# Nanobody variants against a Ner DNA-binding protein

The target was the Ner winged helix-turn-helix DNA-binding domain-containing protein.

Target sequence: MMNGKEVISADWHRIDIVAALHKRGMTMRGLSEDAGLKPDTLKNALARSYPKGERIIAGALNVDPASIWPSRYMRKAS

Starting nanobody, numbered sequentially along the chain: QVQLVESGGGMVQPGGSLRLSCAASGFTFSDYIMSWVRRAPGKGPEWVSTILSRTGRTSYADSVKGRFTISRDNAKNTLYLQMNSLKPEDTALYYCATSTIGGDRRGIHWGQGTQVTVSS

A model of the two together, with the target as the first chain:
């Protein structure tokens, strides 16, 4: 096993995240509003670490947040 | 502890109907997006339908649109899937699913699944 400092980044591109939601009939703004957030708040998860927003998006896609953003959830060996 | 228990599966002829239920406990059901996901023999998971928490908006995979209806009863902590006009292609193990509950750890919570078999 490579030590925990070499990470294979497979983070989804933000365009692919949005497209995956659209294929399921959802939008980032609609999910944000459903979570009780302002329409533009959830998209912050696309730009930077935002665990609550990541859980909302990943839940809507029925995957673990680490499947979308491995770089944000990599367990450190040290 | 989070628990999701599916029921209502069975054997049915093509064109038939079934209603699946998912009893949820151990979390604030009304605050979470809920989904149905199915696994056909030898295949990976396939998303079927989602119902949002606050707005109650629903969405469906193209393969089931017009035939399946997702609903929830937040007072009973129960998710439903009404399946009409069933086809052999709908044969699968059906799970209800939600996202991570109460933590920052990765994970999707699923039940054990309920089997739906559509065969003549």
């Amino acid at each position: 096993m490579m030590n925990g400092k070499e990470v294979i980044s497979a983070d989804w591109h933000r365009i692919d995240i949005v497209a995956a939601l659209h294929k399921r009939g959802m939008t980032m703004r609609g999910l944000s509003e459903d979570a009780g957030l302002k329409p533009d708040t959830l998209k912050n998860a696309l730009a930077r670490s935002y665990p609550k927003g990541e859980r909302i998006i990943a839940g809507a896609l029925n995957v673990d947040p680490a499947s979308i953003w491995p770089s944000r959830y990599m367990r450190k060996a040290s | 502890q989070v628990q999701l228990v599916e029921s209502g599966g069975g054997m049915v002829q093509p064109g038939g109907s079934l209603r699946l239920s998912c009893a949820a406990s151990g979390f604030t059901f009304s605050d979470y997006i809920m989904s149905w996901v199915r696994r056909a023999p030898g295949k990976g998971p396939e998303w079927v339908s989602t119902i949002l928490s606050r707005t109650g908006r629903t969405s469906y995979a193209d393969s089931v649109k017009g035939r399946f209806t997702i609903s929830r009863d937040n007072a009973k902590n129960t998710l439903y899937l009404q399946m009409n006009s069933l086809k052999p292609e709908d044969t699968a193990l059906y799970y209800c699913a939600t996202s991570t509950i109460g933590g920052d750890r990765r994970g999707i919570h699923w039940g054990q699944g309920t089997q739906v078999t559509v065969s003549s």

All structures and binding effects described here were predicted by computation rather than measured.

## S99G/T100A

The first variant trimmed neighbouring CDR3 residues: S99, which rested against target G59, and T100, which grazed target R55. It scored far above the starting design and became the parent sequence. G99 kept only a slight contact with target G59, while A100 settled against target R55. Smaller side chains may have let the loop fit this helix more closely, although the pair did not show which edit mattered.

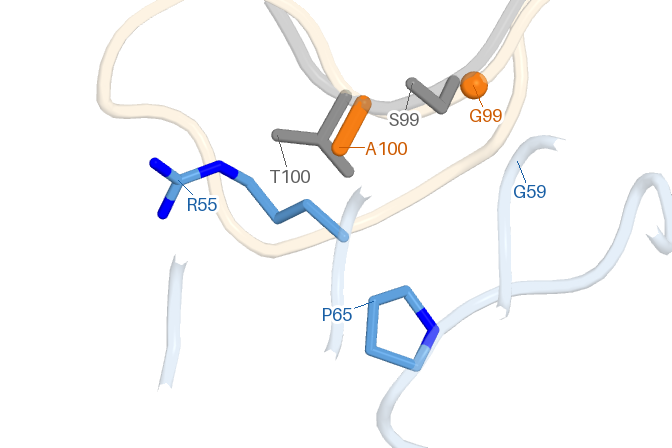
S99G/T100A beside target R55, G59 and P65, with old side chains gray, new ones orange and target residues blue. Throughout, dashed lines are the polar contacts of just the one model drawn; the text goes by what most predictions agree on, which may be fewer bonds.

## L52N/S59H

In CDR2, L52 lay against target D34, while S59 hydrogen-bonded to the backbone of target R24 and touched G25 next to it. Predicted binding was far weaker with asparagine and histidine, and the parent sequence stayed. The variant could not be placed reliably on the target, so its contacts offered no explanation.

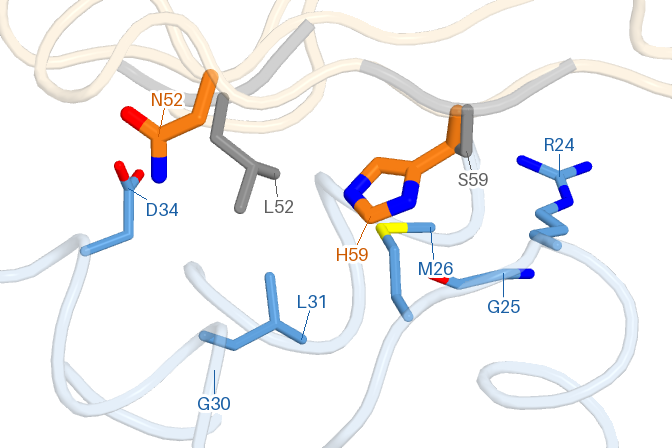
L52N/S59H overlaid on the parent sequence's pose, with target R24, G25, M26, G30, L31 and D34.

## A100E/I108Y

Glutamate replaced A100, which contacted target R55, and tyrosine replaced I108, which sat on the target loop at N62 and V63. The pair brought a large predicted loss and was dropped. E100 still touched target R55 but formed no salt bridge, and Y108 extended its contacts to target D64. Binder S35, however, lost its hydrogen bond to target N62, suggesting that the added bulk in CDR3 disturbed the neighbouring interface.

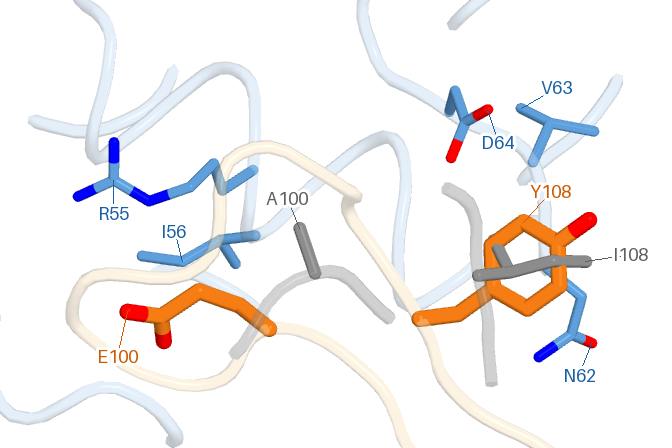
A100E/I108Y with target R55, I56, N62, V63 and D64.

## L52V

This edit shortened the leucine lying against target D34. The variant scored far below the parent sequence and was set aside. V52 still touched that aspartate, binder R57 gained a salt bridge to it, and binder V37 met target N62. But binder S53 lost its hydrogen bonds to target D34, and the backbone of binder R54 let go as well. Leucine's length and shape probably helped position CDR2 for that network.

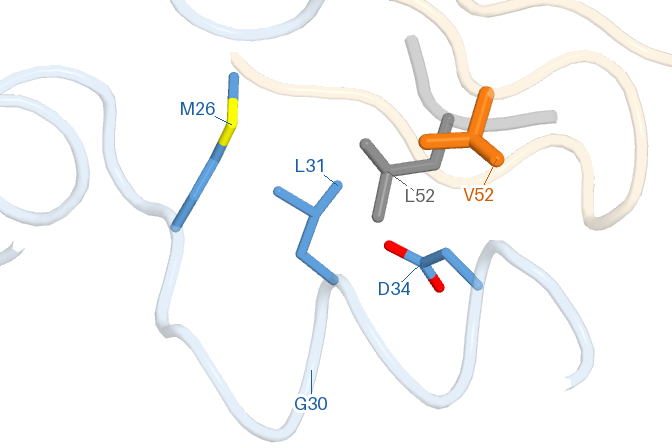
L52V near target M26, G30, L31 and D34.

## R57Q/I108K

Binder R57, which only brushed target G25, became glutamine, and I108, against target N62 and V63, became lysine. The predicted effect was strongly negative, so neither edit was kept. Q57 hydrogen-bonded to the backbone of target G25, but K108 found no stable partner and binder T50 came away from target M26. A long, charged side chain may have suited position 108 poorly, though its effect was not isolated.

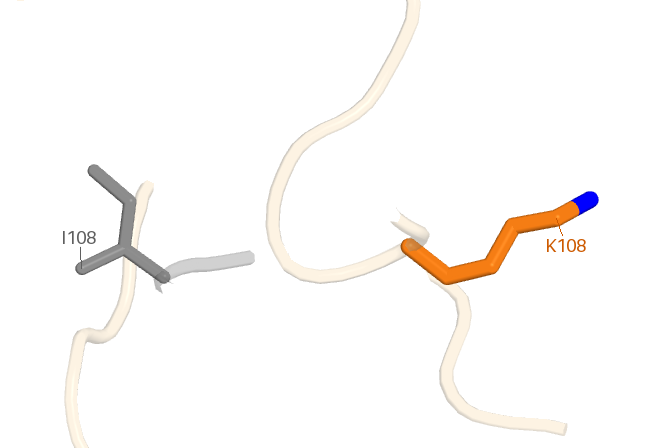
I108K, with the earlier binder overlaid on the new pose and no target residue near enough to draw.

## I108N

Here the isoleucine against target N62 and V63 was exchanged for asparagine. Predicted binding was about the same, and the parent sequence retained I108. N108 stayed against both target residues, hydrogen-bonded to their backbones and used its own backbone to bond with target D64. These polar interactions plausibly offset the loss of hydrophobic surface.

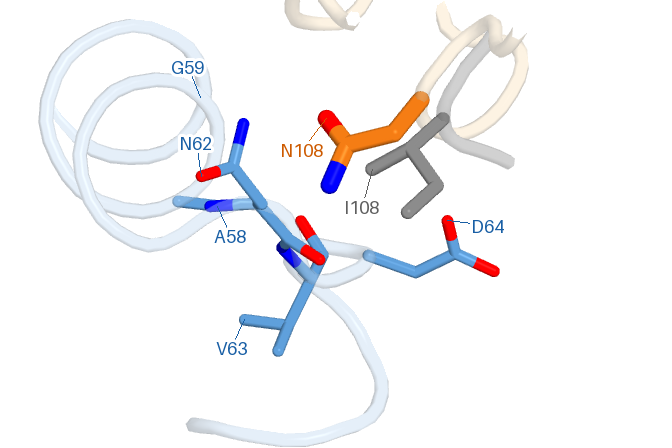
I108N among target A58, G59, N62, V63 and D64.

## S59T

Threonine added a methyl group to binder S59, which bonded to the backbone of target R24 and touched target G25. The result was a predicted gain, and T59 entered the parent sequence. It made the same contacts as serine, while binder I108 lost touch with target N62, so the contacts did not explain the gain. The branched side chain may simply have held its hydroxyl more steadily.

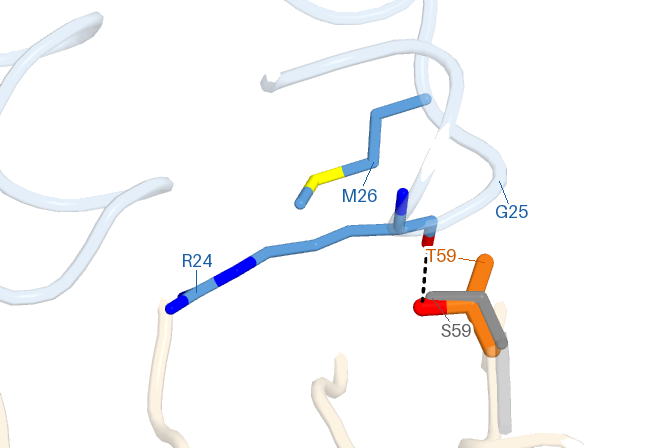
S59T beside target R24, G25 and M26.

## L52K/R105W

Lysine replaced L52 beside target D34, and tryptophan replaced CDR3's R105, which leaned on target Y73 and bonded to it through the binder backbone. This variant scored far below the parent sequence and went no further. No dependable pose emerged, leaving no evidence that lysine paired with the aspartate and no way to divide the loss between the edits.

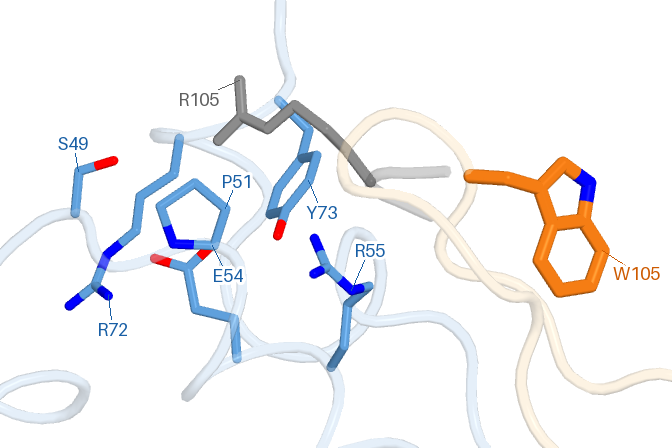
R105W overlaid on the parent sequence's pose, with target S49, P51, E54, R55, R72 and Y73.

## L52G/R106Y

These edits removed the L52 side chain from beside target D34 and put tyrosine in place of R106, which formed a salt bridge with target D64 and touched target Y73. A large predicted loss followed, and both were discarded. G52 hardly reached the aspartate, although binder S53 and R54 gained hydrogen bonds to the target backbone at D34 and A35, respectively. Y106 touched target D64 but lost the salt bridge and the contact with target Y73. Either missing side chain could have accounted for the result.

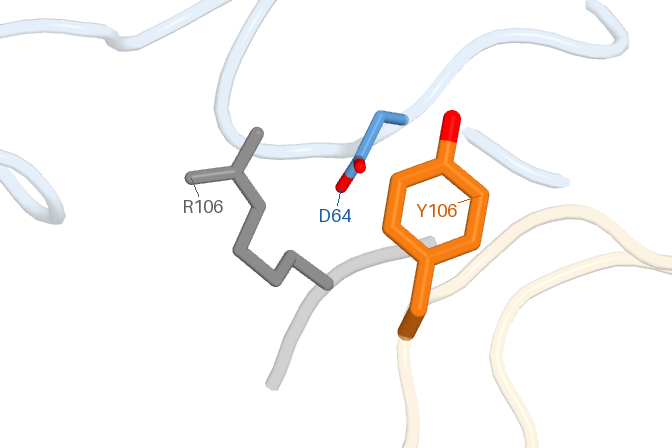
R106Y near target D64, with the earlier binder overlaid on the new pose.

## A100T

Binder A100, resting against target R55, was returned to the starting threonine. Predicted binding was weaker, so alanine stayed. T100 left target R55 and only skimmed target P65, while binder I108 regained target N62. This single edit suggested that alanine had contributed to the first variant's gain, probably by fitting where a branched residue could not.

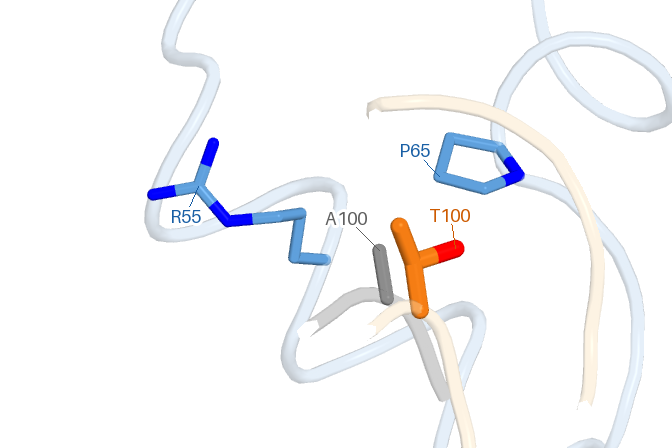
A100T with target R55 and P65.

## S35H/S53N

Both serines were hydrogen-bonding residues, S35 in CDR1 to target N62 and S53 in CDR2 to target D34. Enlarging them had a strongly negative predicted effect, and the parent sequence stood. H35 bonded instead to the backbone of target G59 and touched target A60 and N62, while N53 scarcely met target D34. Binder T50 and A100 also lost target M26 and R55, respectively. One or both larger residues may have shifted the binder's seating.

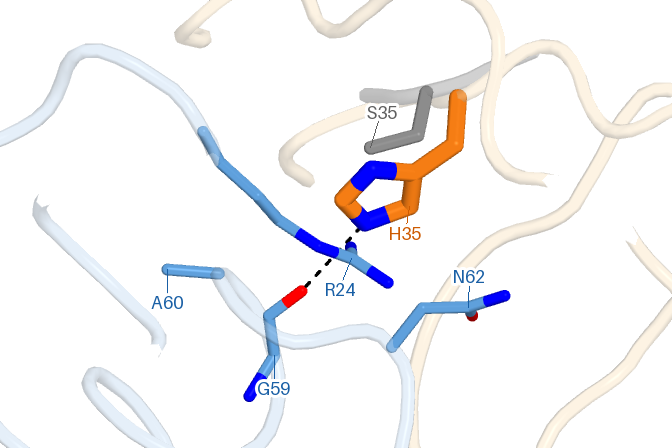
S35H near target R24, G59, A60 and N62.

## L52I/R57G

Within CDR2, the leucine against target D34 became its isomer, and the arginine in light contact with target G25 became glycine. Predicted binding was much weaker, and the edits were not carried forward. With no reliable pose, the cause remained uncertain. Altered branching at position 52 and extra flexibility at 57 were both plausible.

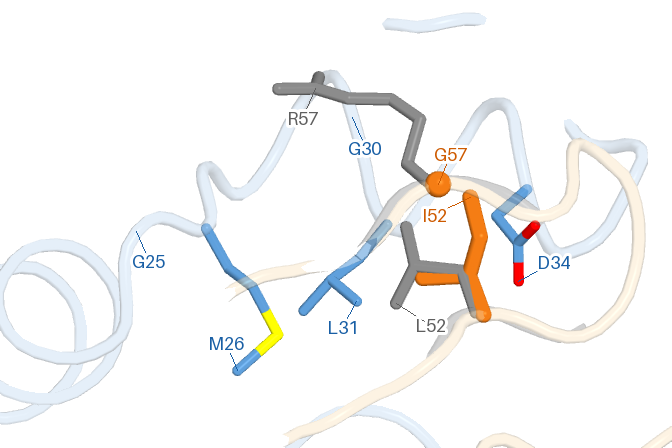
L52I/R57G overlaid on the parent sequence's pose, with target G25, M26, G30, L31 and D34.

## S53H/R106I

Histidine replaced S53, a hydrogen-bond partner of target D34, and isoleucine replaced R106, which engaged target D64 and Y73. The variant scored far below the parent sequence and was dropped. H53 remained well bonded to target D34 and binder I108 regained target N62, but I106 made no lasting contact. Loss of the arginine's salt bridge and reach seemed the likelier cause, although a cost from histidine could not be excluded.

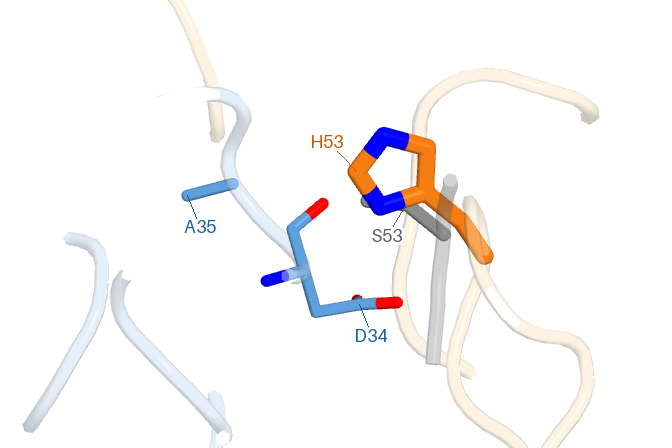
S53H beside target D34 and A35.

## G99S/G107R

Two CDR3 glycines received side chains: G99, which grazed target G59, and G107, whose backbone bonded to target D64. The predicted effect was positive, and this variant became the parent sequence. S99 lay against target R55 and hydrogen-bonded with it, while R107 touched target D64 and bonded to target R55 through the binder backbone. Binder I101 and the backbone of binder R105 also engaged that arginine as A100 left it, and framework V37 met target N62. CDR3 appeared to have reorganized around target R55, though neither edit could be credited alone.

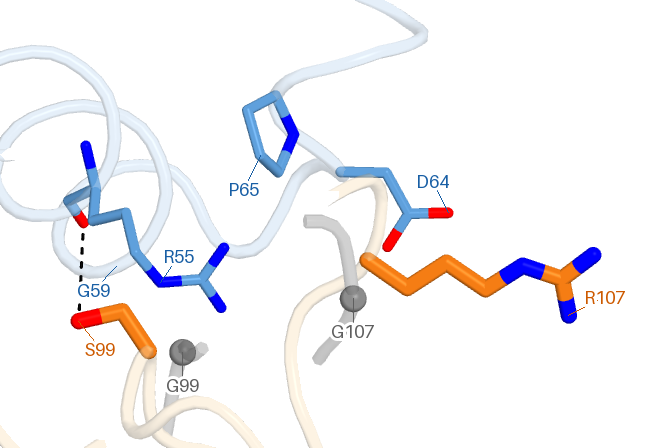
G99S/G107R with target R55, G59, D64 and P65.

## T59Y/I101W

Aromatic residues replaced T59, which bonded to the backbone of target R24 and touched target G25, and I101, which rested on target R55. The variant scored about level with the parent sequence and was not adopted. Y59 gave up the hydrogen bond but lay across target G25 and M26, while W101 only brushed target R55. The tyrosine's broader contact may have balanced what was lost.

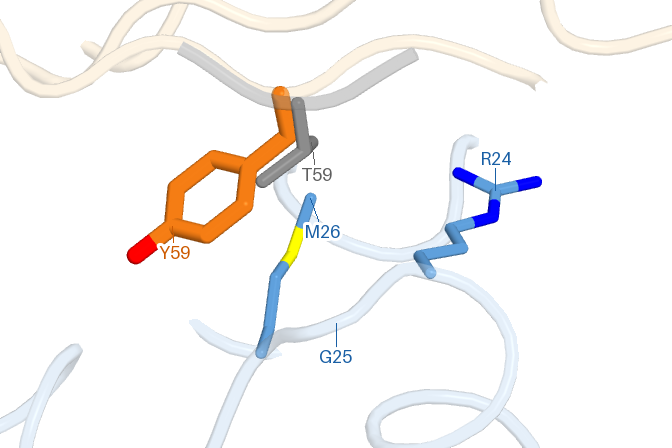
T59Y beside target R24, G25 and M26.

## R106F

In the parent sequence, R106 now touched target A66 and Y73, shared a backbone-to-backbone hydrogen bond with that alanine, and sat near the like charge of target R75. Phenylalanine produced a predicted loss, so arginine stayed. F106 moved to target R55 and P65, binder S99 lost its hydrogen bonds with target R55, and binder V37 left target N62. Any relief of charge repulsion was apparently outweighed by the disturbance to CDR3.

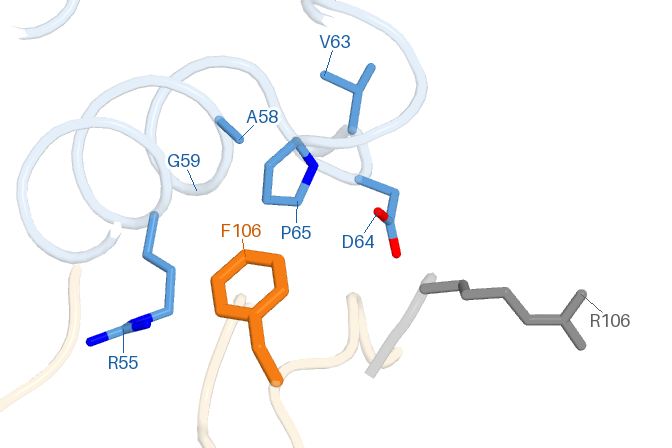
R106F with target R55, A58, G59, V63, D64 and P65, the earlier binder overlaid on the new pose.

## S59T/T100A/G107R and the target's preferences

The best design overall carried S59T/T100A/G107R, with position 99 back at serine. It scored far above the start, and its interface was predicted with confidence.

Final sequence: QVQLVESGGGMVQPGGSLRLSCAASGFTFSDYIMSWVRRAPGKGPEWVSTILSRTGRTTYADSVKGRFTISRDNAKNTLYLQMNSLKPEDTALYYCATSAIGGDRRRIHWGQGTQVTVSS

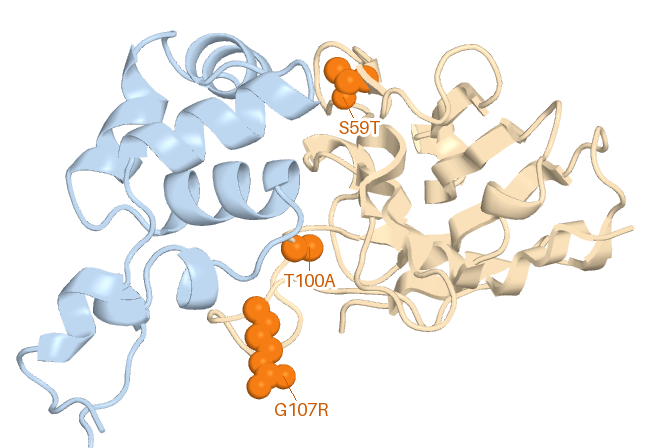
The whole final complex, with the target pale blue, the binder pale orange and the side chains of S59T/T100A/G107R as orange spheres.

The predictions favored a CDR2 that surrounded target D34, with L52 against it and hydrogen bonds from S53, T55 and the R54 backbone. Every variant lacking L52 showed a large predicted loss, although only valine was tested alone. At binder position 59, threonine was preferred to serine beside target R24 and G25, and tyrosine was tolerated in a paired edit.

In CDR3, the predictions favored alanine over threonine at 100, the S99/R107 combination around target R55, and arginine at 106, which reached target A66 and Y73. Position 108 accepted isoleucine or asparagine against the target's N62 loop, where binder S35 added a hydrogen bond and framework V37 and W110 supplied packing.

They argued against replacing L52 or putting aromatic or hydrophobic residues at 106. Less certainly, because the evidence came from paired edits, they also disfavored enlarging S35 or S53, glutamate at 100, and lysine or tyrosine at 108.